# Designing a minibinder for a plant leucine-rich repeat protein

The target is a leucine-rich repeat-containing N-terminal plant-type domain-containing protein from Mesangiospermae, possibly a single domain of it.

Target sequence: MSHTATLFKLVSVSAQHWDGVIVTQADYQSLRAIKHEFIDFRGFLRSWNDSGYGVCSGGWAGIKCLKGQVIAIQLPWRGLGGRISEKIGQLQALRKLSLHDNVLGGPVPRSLGFLPNLRGIYLFNNRLSGSIPPSVALDP

Starting binder sequence: MELLTIKEIIELYKELKKNPSNASEETRKDGTKVHRAKDPERGIELTIIVPPDGSAIKVIVKPLDGDELEVVINGNNLDAPVPVPKKKEQ

In silico complex, binder last:
């Protein structure tokens, strides 16, 4: 690689040339769609910027990565409204989704069934769609 | 993997409970009920935990040879999907 060619690419590449901290384009786009379906009245997701800078390096609130892939979204107690995007199912490496204690509505996304590495889903204390209490359903 | 709703998981538990050697039930001091059942056809152990006020439900799907999945949701979200291993082909 010539030094001159590397220098011209450094303006656009050096901002993204951090080993293992650069999020994949697919996960970045999925997070953008997810943000757009939330209603972030309190501004907690302001850090989820338009360029994708800092997604995996602690710049994006609630995001944890491994090798550029999102493995956790943790945003409890944020007053978030809106709904959980079906694009959540495109985060192929996702292990943990914690959105409890918000005011989210709509259904739990069915696309969660496409996530092969899930270990924890925490959605309690929201306004998600539902029906009857489980104590009634489990009673003989 | 297939998707079962919380309601379908409760029905699965009730079906597994028909064989008492596969299932157990415990009530903790605070009134929390813990329901456990083995599903040999899927190779999992299923745990359903309900606090006394029914405000939440915790479902734990523990495969014999994989990472367990823990889902905690509002008690009124019986349509919420939970991925579970499919039954083994016979």
């Amino acid at each position: 690689m010539s030094h001159t060619a590397t220098l011209f690419k450094l303006v656009s590449v050096s901002a993204q040339h951090w080993d293992g901290v650069i999020v994949t384009q697919a996960d970045y786009q999925s997070l953008r769609a997810i943000k757009h379906e939330f209603i972030d009245f309190r501004g907690f997701l302001r850090s989820w910027n338009d360029s994708g800078y800092g997604v995996c390096s602690g710049g994006w609130a609630g995001i944890k990565c491994l090798k550029g892939q999102v493995i956790a979204i943790q945003l409890p107690w944020r007053g978030l409204g809106g709904r959980i995007s079906e694009k959540i199912g495109q985060l192929q490496a996702l292990r943990k989704l914690s959105l409890h204690d918000n005011v989210l509505g709509g259904p739990v996304p069915r696309s969660l069934g496409f996530l092969p590495n899930l270990r924890g889903i925490y959605l309690f204390n929201n306004r998600l769609s539902g029906s009857i209490p489980p104590s009634v359903a489990l009673d003989p | 993997m297939e998707l079962l709703t919380i309601k379908e998981i409760i029905e699965l538990y009730k079906e597994l409970k028909k064989n008492p050697s596969n299932a157990s039930e415990e009530t903790r001091k605070d009134g929390t009920k813990v329901h456990r059942a083995k599903d040999p056809e899927r190779g999992i152990e299923l745990t359903i935990i309900v606090p006394p006020d029914g405000s939440a439900i915790k479902v734990i799907v523990k495969p014999l040879d994989g990472d367990e999945l823990e889902v905690v949701i509002n008690g009124n979200n019986l349509d919420a999907p939970v991925p579970v291993p499919k039954k083994k082909e016979q």

Every structure and outcome described here is a computed prediction, not a measurement.

## 1. E68P/G75N

Problem: Binder loop residue Glu68 grazes the target's Leu118 and Arg119, while Gly75 brushes its Ile132, Pro133 and Pro134. What does E68P/G75N do?

Solution: The pair is predicted to stabilize the complex, and this design becomes the parent, the best so far, on which further mutations are made. Pro68 only grazes Arg119, and Asn75 only Pro133. Binder residues Ile10 and Lys14 lose contact with target Ala137, as does Ile57 with target Pro134. The contacts do not explain the gain, though stiffer loops might.

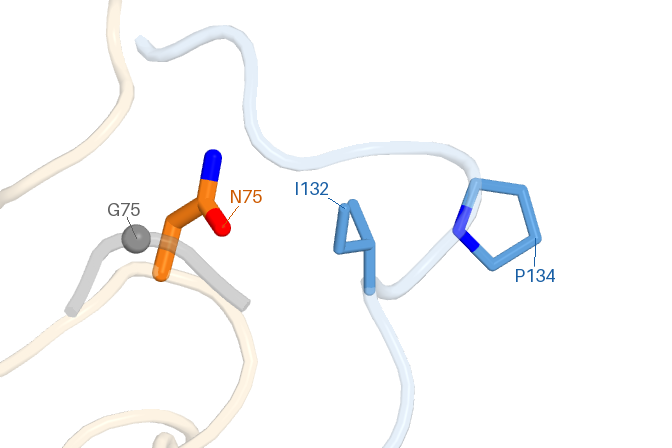
G75N beside target Ile132 and Pro134, with the old side chain gray, the new one orange and target residues blue. Throughout, dashed lines are the polar contacts of just the one model drawn; some don't hold up in repeat predictions, and the text doesn't count them.

## 2. K17R

Problem: Lys17, in the binder's first helix, hydrogen-bonds to the backbone of target Leu138. Does K17R make a difference?

Solution: The calculation shows essentially no change, so the parent stays. Arg17 bonds to the backbone of Asp139 instead, and binder Asp67 stops packing on target Arg119. One positively charged hydrogen-bond donor seems to serve about as well as the other.

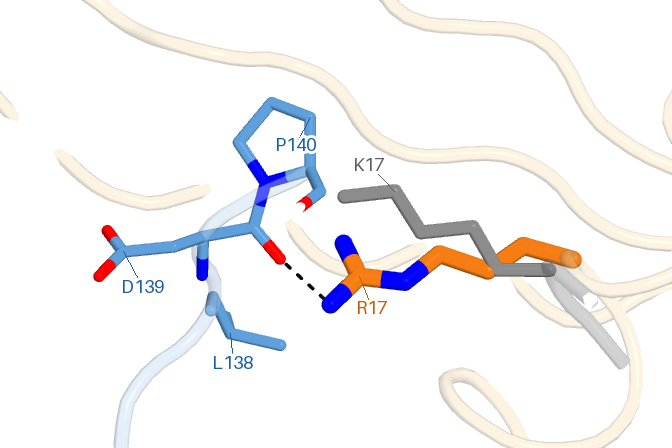
K17R with target Leu138, Asp139 and Pro140.

## 3. P81Y

Problem: Pro81, in binder strand 7, rests against Arg110 and Gly113 of a target helix. How does P81Y fare?

Solution: Predicted binding is about the same, and the mutation is not kept. Tyr81 holds on to Arg110, while binder Pro83 takes over the packing on Gly113. The aromatic ring appears to redistribute contact without adding much.

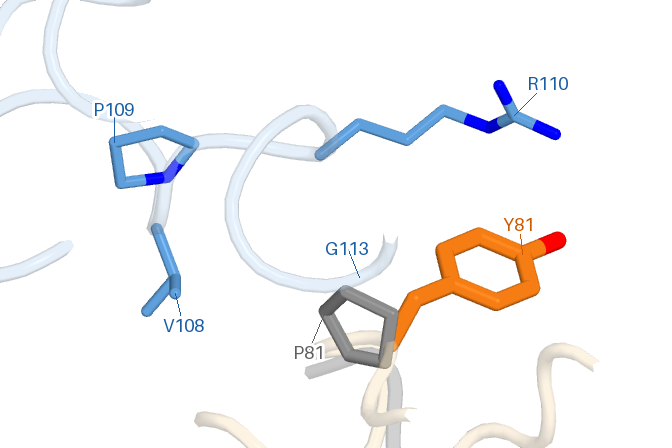
P81Y with target Val108, Pro109, Arg110 and Gly113.

## 4. L3F/I73R

Problem: Leu3, in the binder's first strand, packs against target Gly113 and Phe114. Ile73, in strand 6, lightly touches target Leu123 and Phe124. What follows from L3F/I73R?

Solution: This design is strongly disfavored by the calculation, which finds no reliable bound arrangement. Arginine may bring a charge into hydrophobic surroundings, or phenylalanine may crowd the target helix. The two effects cannot be separated.

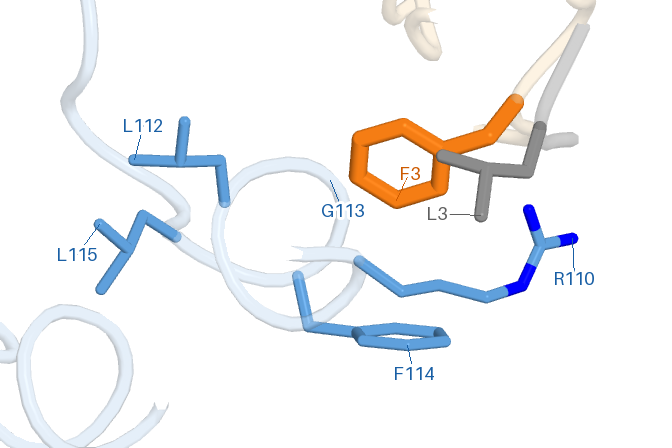
L3F, laid onto the parent's pose, with target Arg110, Leu112, Gly113, Phe114 and Leu115.

## 5. K17R/H35Y

Problem: Target Leu138 accepts a backbone hydrogen bond from binder Lys17 and packs against His35 of binder strand 3. What is the effect of K17R/H35Y?

Solution: It is a predicted loss, and the parent is retained. Tyr35 still contacts Leu138, but Arg17 lies against Pro140 without the hydrogen bond. Since K17R alone is neutral, the larger ring at position 35 is the likelier cause, perhaps by shifting the end of the target chain.

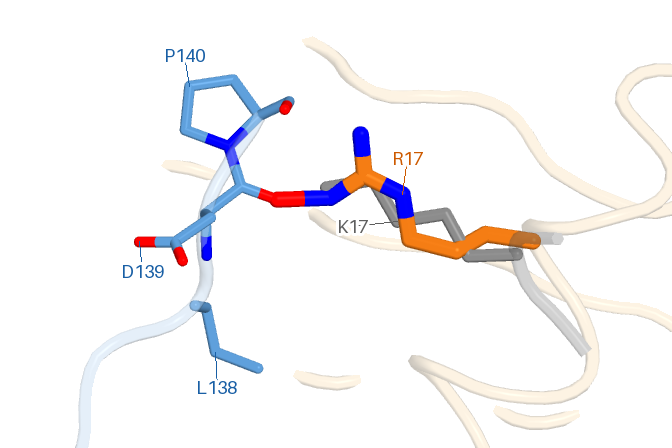
K17R near target Leu138, Asp139 and Pro140.

## 6. L69R/D79S

Problem: Leu69, in binder strand 6, packs on target Leu118 and Arg119, whereas binder loop residue Asp79 has no steady partner on the target. How does L69R/D79S compare with the parent?

Solution: It is predicted to weaken binding greatly, and the binder cannot be placed with confidence. Arg69 would set a positive charge beside Arg119 and give up hydrophobic packing, although losing Asp79 could also matter.

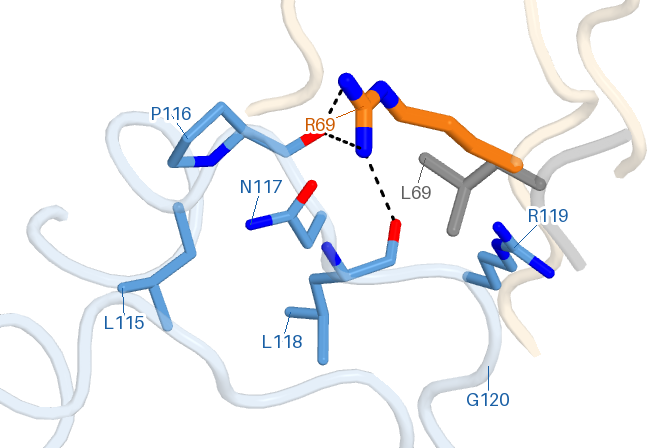
L69R with the target stretch from Leu115 to Gly120.

## 7. N76G/N77S

Problem: In a binder loop, Asn76 hydrogen-bonds to the backbone of target Leu128. Asn77 bonds to the backbone of Leu128 and Ser129 and packs on target Val108. What happens with N76G/N77S?

Solution: The calculation gives a large predicted loss. Both new residues merely skim the target, and the hydrogen bonds disappear. Asparagine's amide suits exposed backbone because it can both donate and accept hydrogen bonds. Glycine has no side chain, and serine is probably too short to substitute.

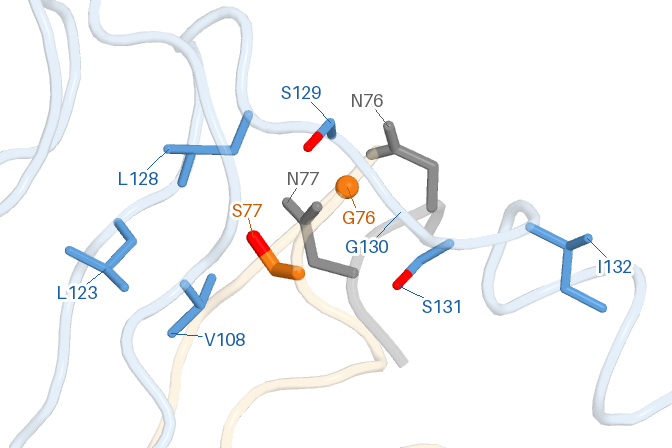
N76G/N77S with target Val108, Leu123 and Leu128 through Ile132.

## 8. Y13F/L69F

Problem: Tyr13 of the binder's first helix leans on target Leu138, and binder Leu69 on target Leu118 and Arg119. What comes of Y13F/L69F?

Solution: The pair is expected to hurt considerably. Phe13 keeps its contact, and Phe69 even adds target Ile121 to leucine's partners, so the contacts offer no explanation. The missing hydroxyl or a strained fit at position 69 could be responsible.

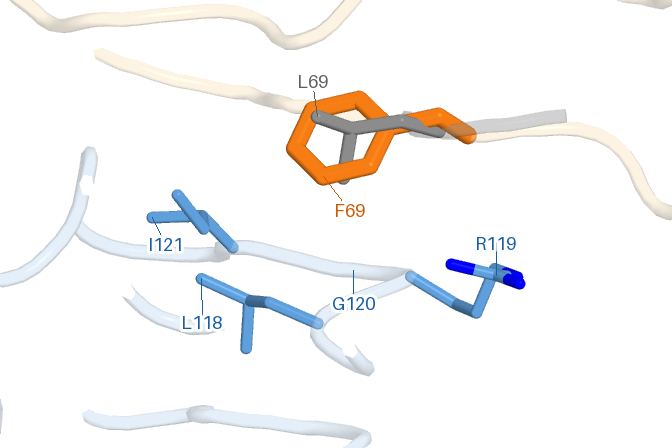
L69F with target Leu118, Arg119, Gly120 and Ile121.

## 9. K33E/L69I

Problem: Lys33, in binder strand 3, makes no lasting target contact, while binder Leu69 sits against target Leu118 and Arg119. What does the calculation make of K33E/L69I?

Solution: It strongly disfavors the design and yields no trustworthy model of the complex. Isoleucine branches closer to the backbone than leucine and may fit poorly, but reversing the charge at position 33 could also disturb the binder itself.

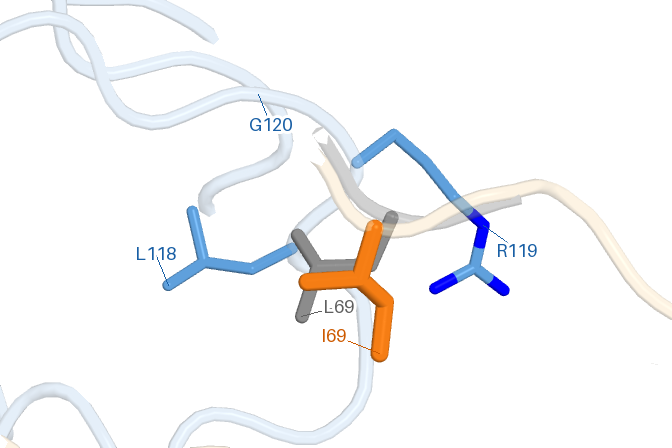
L69I, laid onto the parent's pose, with target Leu118, Arg119 and Gly120.

## 10. K17R/K33Y

Problem: Binder Lys17 bonds to the backbone of target Leu138, and binder Lys33 has no consistent contact with the target. Where does K17R/K33Y lead?

Solution: A steep loss is predicted, with the binding mode left uncertain. K17R is harmless alone, which points to K33Y or the combination. Both designs that replace Lys33 fare badly, so it may have an indirect role that target contacts do not reveal.

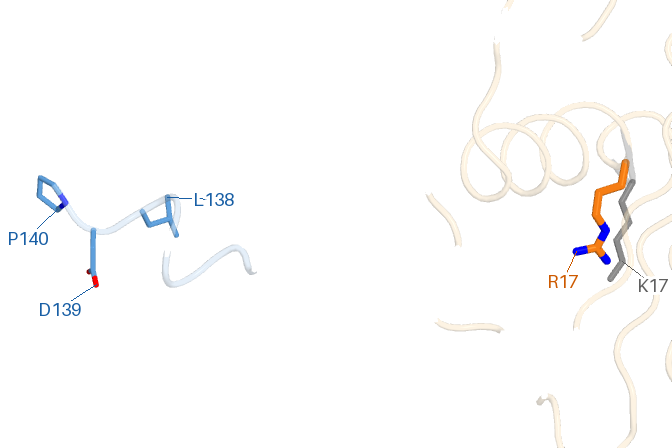
K17R alongside target Leu138, Asp139 and Pro140.

## 11. I73F/N75D

Problem: Binder Ile73 grazes target Leu123 and Phe124, and binder Asn75 grazes target Pro133. How does the complex respond to I73F/N75D?

Solution: The mutations are predicted to destabilize it severely, and no convincing pose emerges. Phenylalanine may be too bulky here, or aspartate's charge may be unwelcome near nonpolar target residues. Light contact does not guarantee room for change.

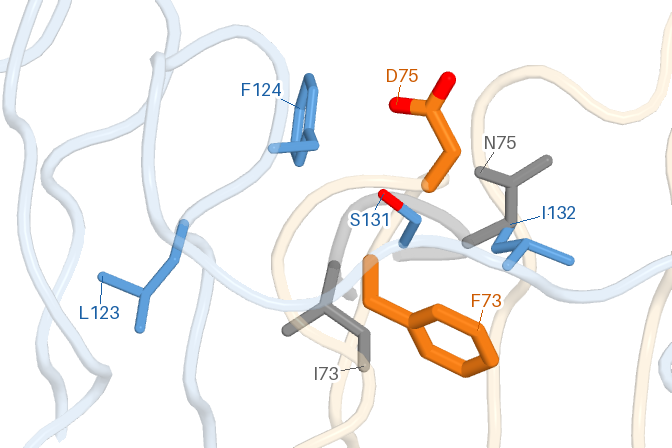
I73F/N75D with target Leu123, Phe124, Ser131 and Ile132.

## 12. E70D/N76G

Problem: Glu70, in binder strand 6, pairs backbone to backbone with target Arg119 and Ile121, and both packs on and hydrogen-bonds to target Tyr122. Binder Asn76 bonds to the backbone of target Leu128. What results from E70D/N76G?

Solution: Predicted binding is much weaker, with no dependable placement of the binder. Aspartate keeps the charge but may fall short of Tyr122, while glycine removes an amide and loosens the loop. Either could account for the loss.

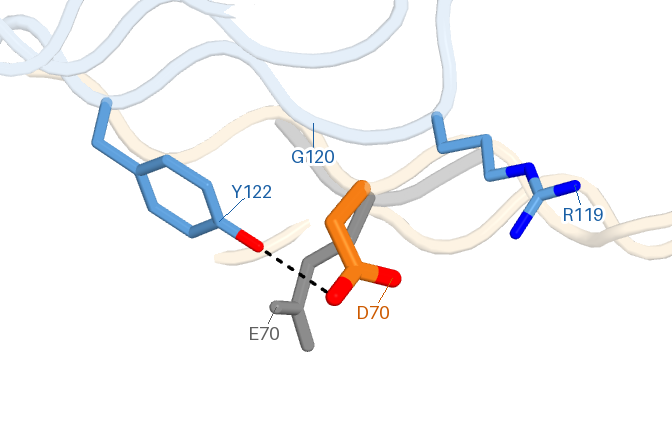
E70D with target Arg119, Gly120 and Tyr122.

## 13. K17R/A80L

Problem: Binder Lys17 bonds to the backbone of target Leu138, and Ala80, in a binder loop, packs on target Val108. What does K17R/A80L bring?

Solution: It brings a large predicted gain and becomes the parent, carrying both mutations forward. Arg17 keeps the bond to Leu138, while Leu80 reaches target Leu112 and Ile121 as well as Val108. Elsewhere, binder Lys7 meets target Pro133, Lys14 regains its bond to the backbone of target Ala137, and Pro81 leaves target Gly113. Because K17R alone is neutral, the gain probably comes from leucine filling a hydrophobic patch that alanine cannot cover.

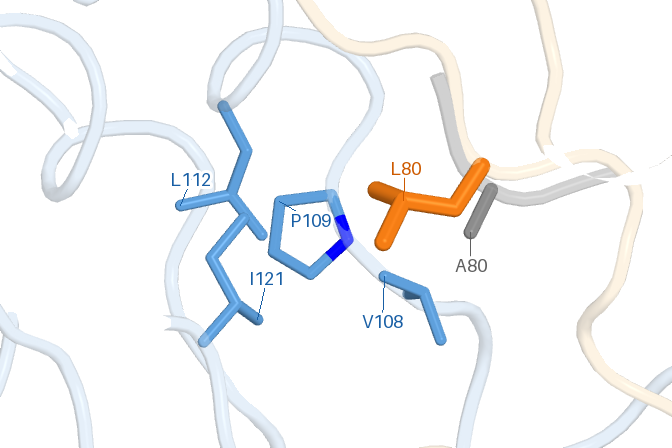
A80L with target Val108, Pro109, Leu112 and Ile121.

## 14. L78Q

Problem: Binder loop residue Leu78 packs against target Pro133. What is the consequence of L78Q?

Solution: This single mutation is predicted to destabilize the complex greatly. Gln78 still touches Pro133, so the difference probably lies in its chemistry. A polar amide pays a price for leaving water, and a proline ring offers no hydrogen bond in return.

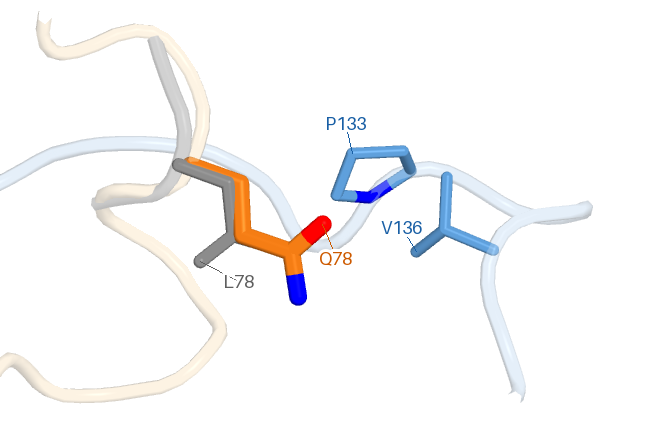
L78Q with target Pro133 and Val136.

## 15. V72M/V82W

Problem: Val72, in binder strand 6, forms backbone hydrogen bonds with target Ile121, Leu123 and Phe124 and packs on Tyr122 and Phe124. Val82, in strand 7, just brushes target Ile121. How does V72M/V82W perform?

Solution: It is expected to hurt badly, and the modelled binder finds no secure position. Valine favors strands and is compact, so flexible methionine or bulky tryptophan may upset the pairing between the proteins.

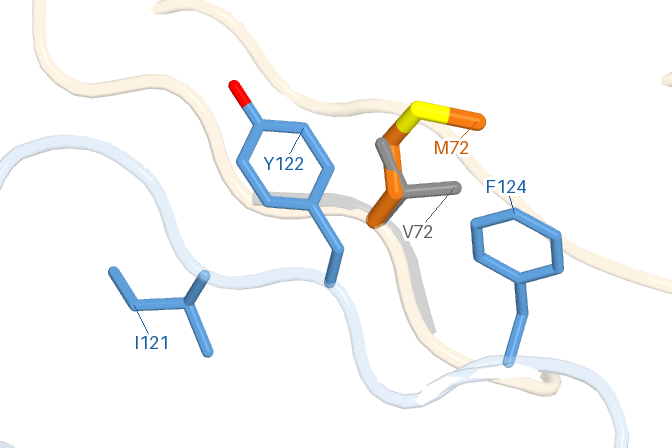
V72M with target Ile121, Tyr122 and Phe124.

## 16. L69P/N77S

Problem: Binder Leu69 packs on target Leu118 and Arg119. Binder Asn77 touches target Val108 and bonds to the backbone of Ser129. What does L69P/N77S change?

Solution: The calculation heavily disfavors it and leaves the bound structure unresolved. Proline lacks a backbone NH and tends to distort strands, while serine may again be too short for the target loop. Neither mutation is tested alone.

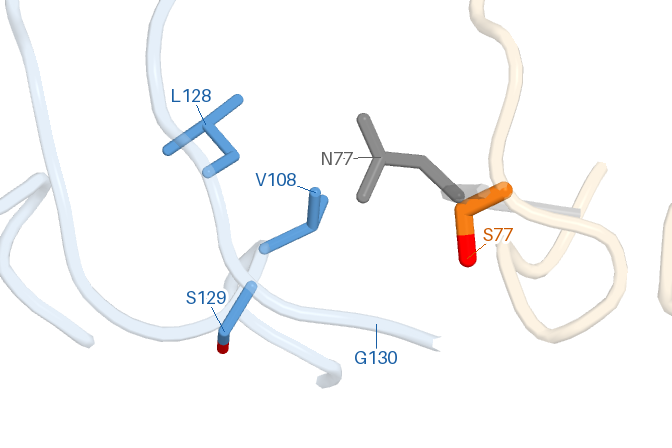
N77S, laid onto the parent's pose, with target Val108, Leu128, Ser129 and Gly130.

## 17. P83Q

Problem: Pro83, in binder strand 7, makes only glancing contact with target Gly113 and Leu115. What is the verdict on P83Q?

Solution: It is predicted to strengthen binding, and the design becomes the parent. Gln83 hydrogen-bonds to the backbone of Gly113. Its amide probably satisfies an exposed backbone group that proline's hydrocarbon ring cannot.

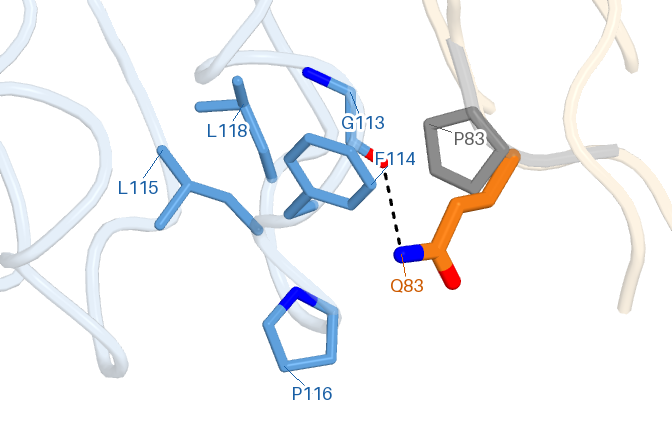
P83Q with target Gly113, Phe114, Leu115, Pro116 and Leu118.

## 18. L69Y/V71F

Problem: In binder strand 6, Leu69 now packs on target Arg119, and Val71 on target Ile121. What happens with L69Y/V71F?

Solution: The result is a major predicted loss, without a credible docked structure, so the parent stands. Two aromatic rings may overcrowd this face of the strand. Every design that replaces Leu69 fares much worse, though each also carries another mutation.

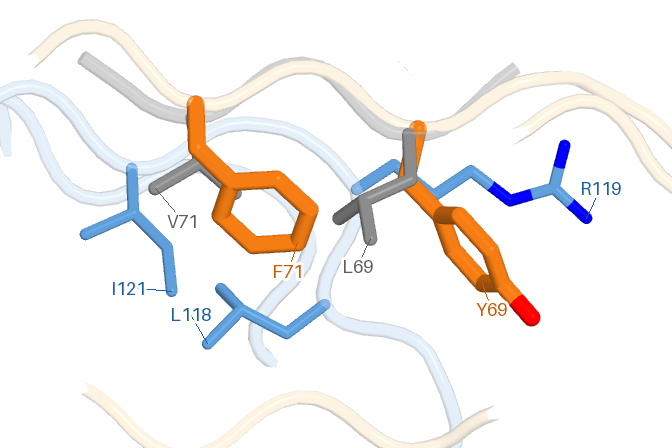
L69Y/V71F with target Leu118, Arg119 and Ile121.

## What this target wants from a binder

Design 17 is the best overall, carrying K17R, E68P, G75N, A80L and P83Q. It is strongly favored over the start, and its interface is predicted with confidence.

Final binder sequence: MELLTIKEIIELYKELRKNPSNASEETRKDGTKVHRAKDPERGIELTIIVPPDGSAIKVIVKPLDGDPLEVVINNNNLDLPVQVPKKKEQ

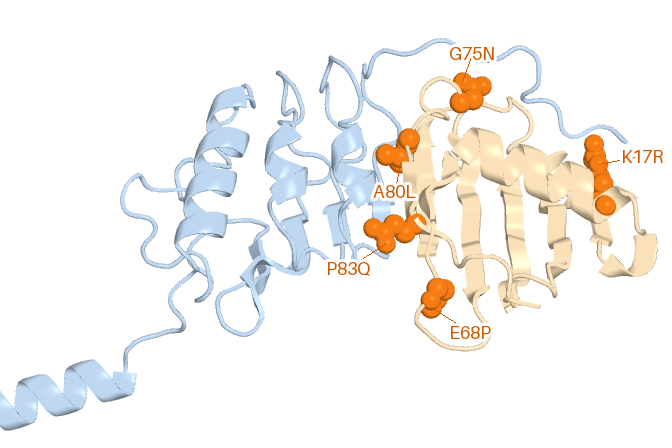
The final complex, with the target pale blue, the binder pale orange and side chains that differ from the start as orange spheres.

The predictions favor a binder strand that pairs with the target backbone from Arg119 to Phe124. On the binder, this means Leu69, compact valines at 71 and 72, and Glu70 reaching target Tyr122.

They also favor matching each side chain to the surface it faces. Hydrophobic binder residues cover nonpolar patches: Leu80 on target Leu112 and Ile121, Leu78 on Pro133 and Val136, and Leu3 on Gly113 and Phe114. Binder amides meet exposed backbone: Asn74 at target Asn125, Asn76 and Asn77 along Leu128 to Gly130, and Gln83 at Gly113. The binder's Ile10, Tyr13, Lys14 and His35 surround target Leu138, while Lys14 and Arg17 donate hydrogen bonds to nearby target backbone.

The clearest thing to avoid is a polar side chain like glutamine at binder position 78. The calculations also disfavor designs that put bulk, a positive charge or proline into strand 6, shorten Glu70, Asn76 or Asn77, or replace Lys33, although those warnings rest on paired mutations.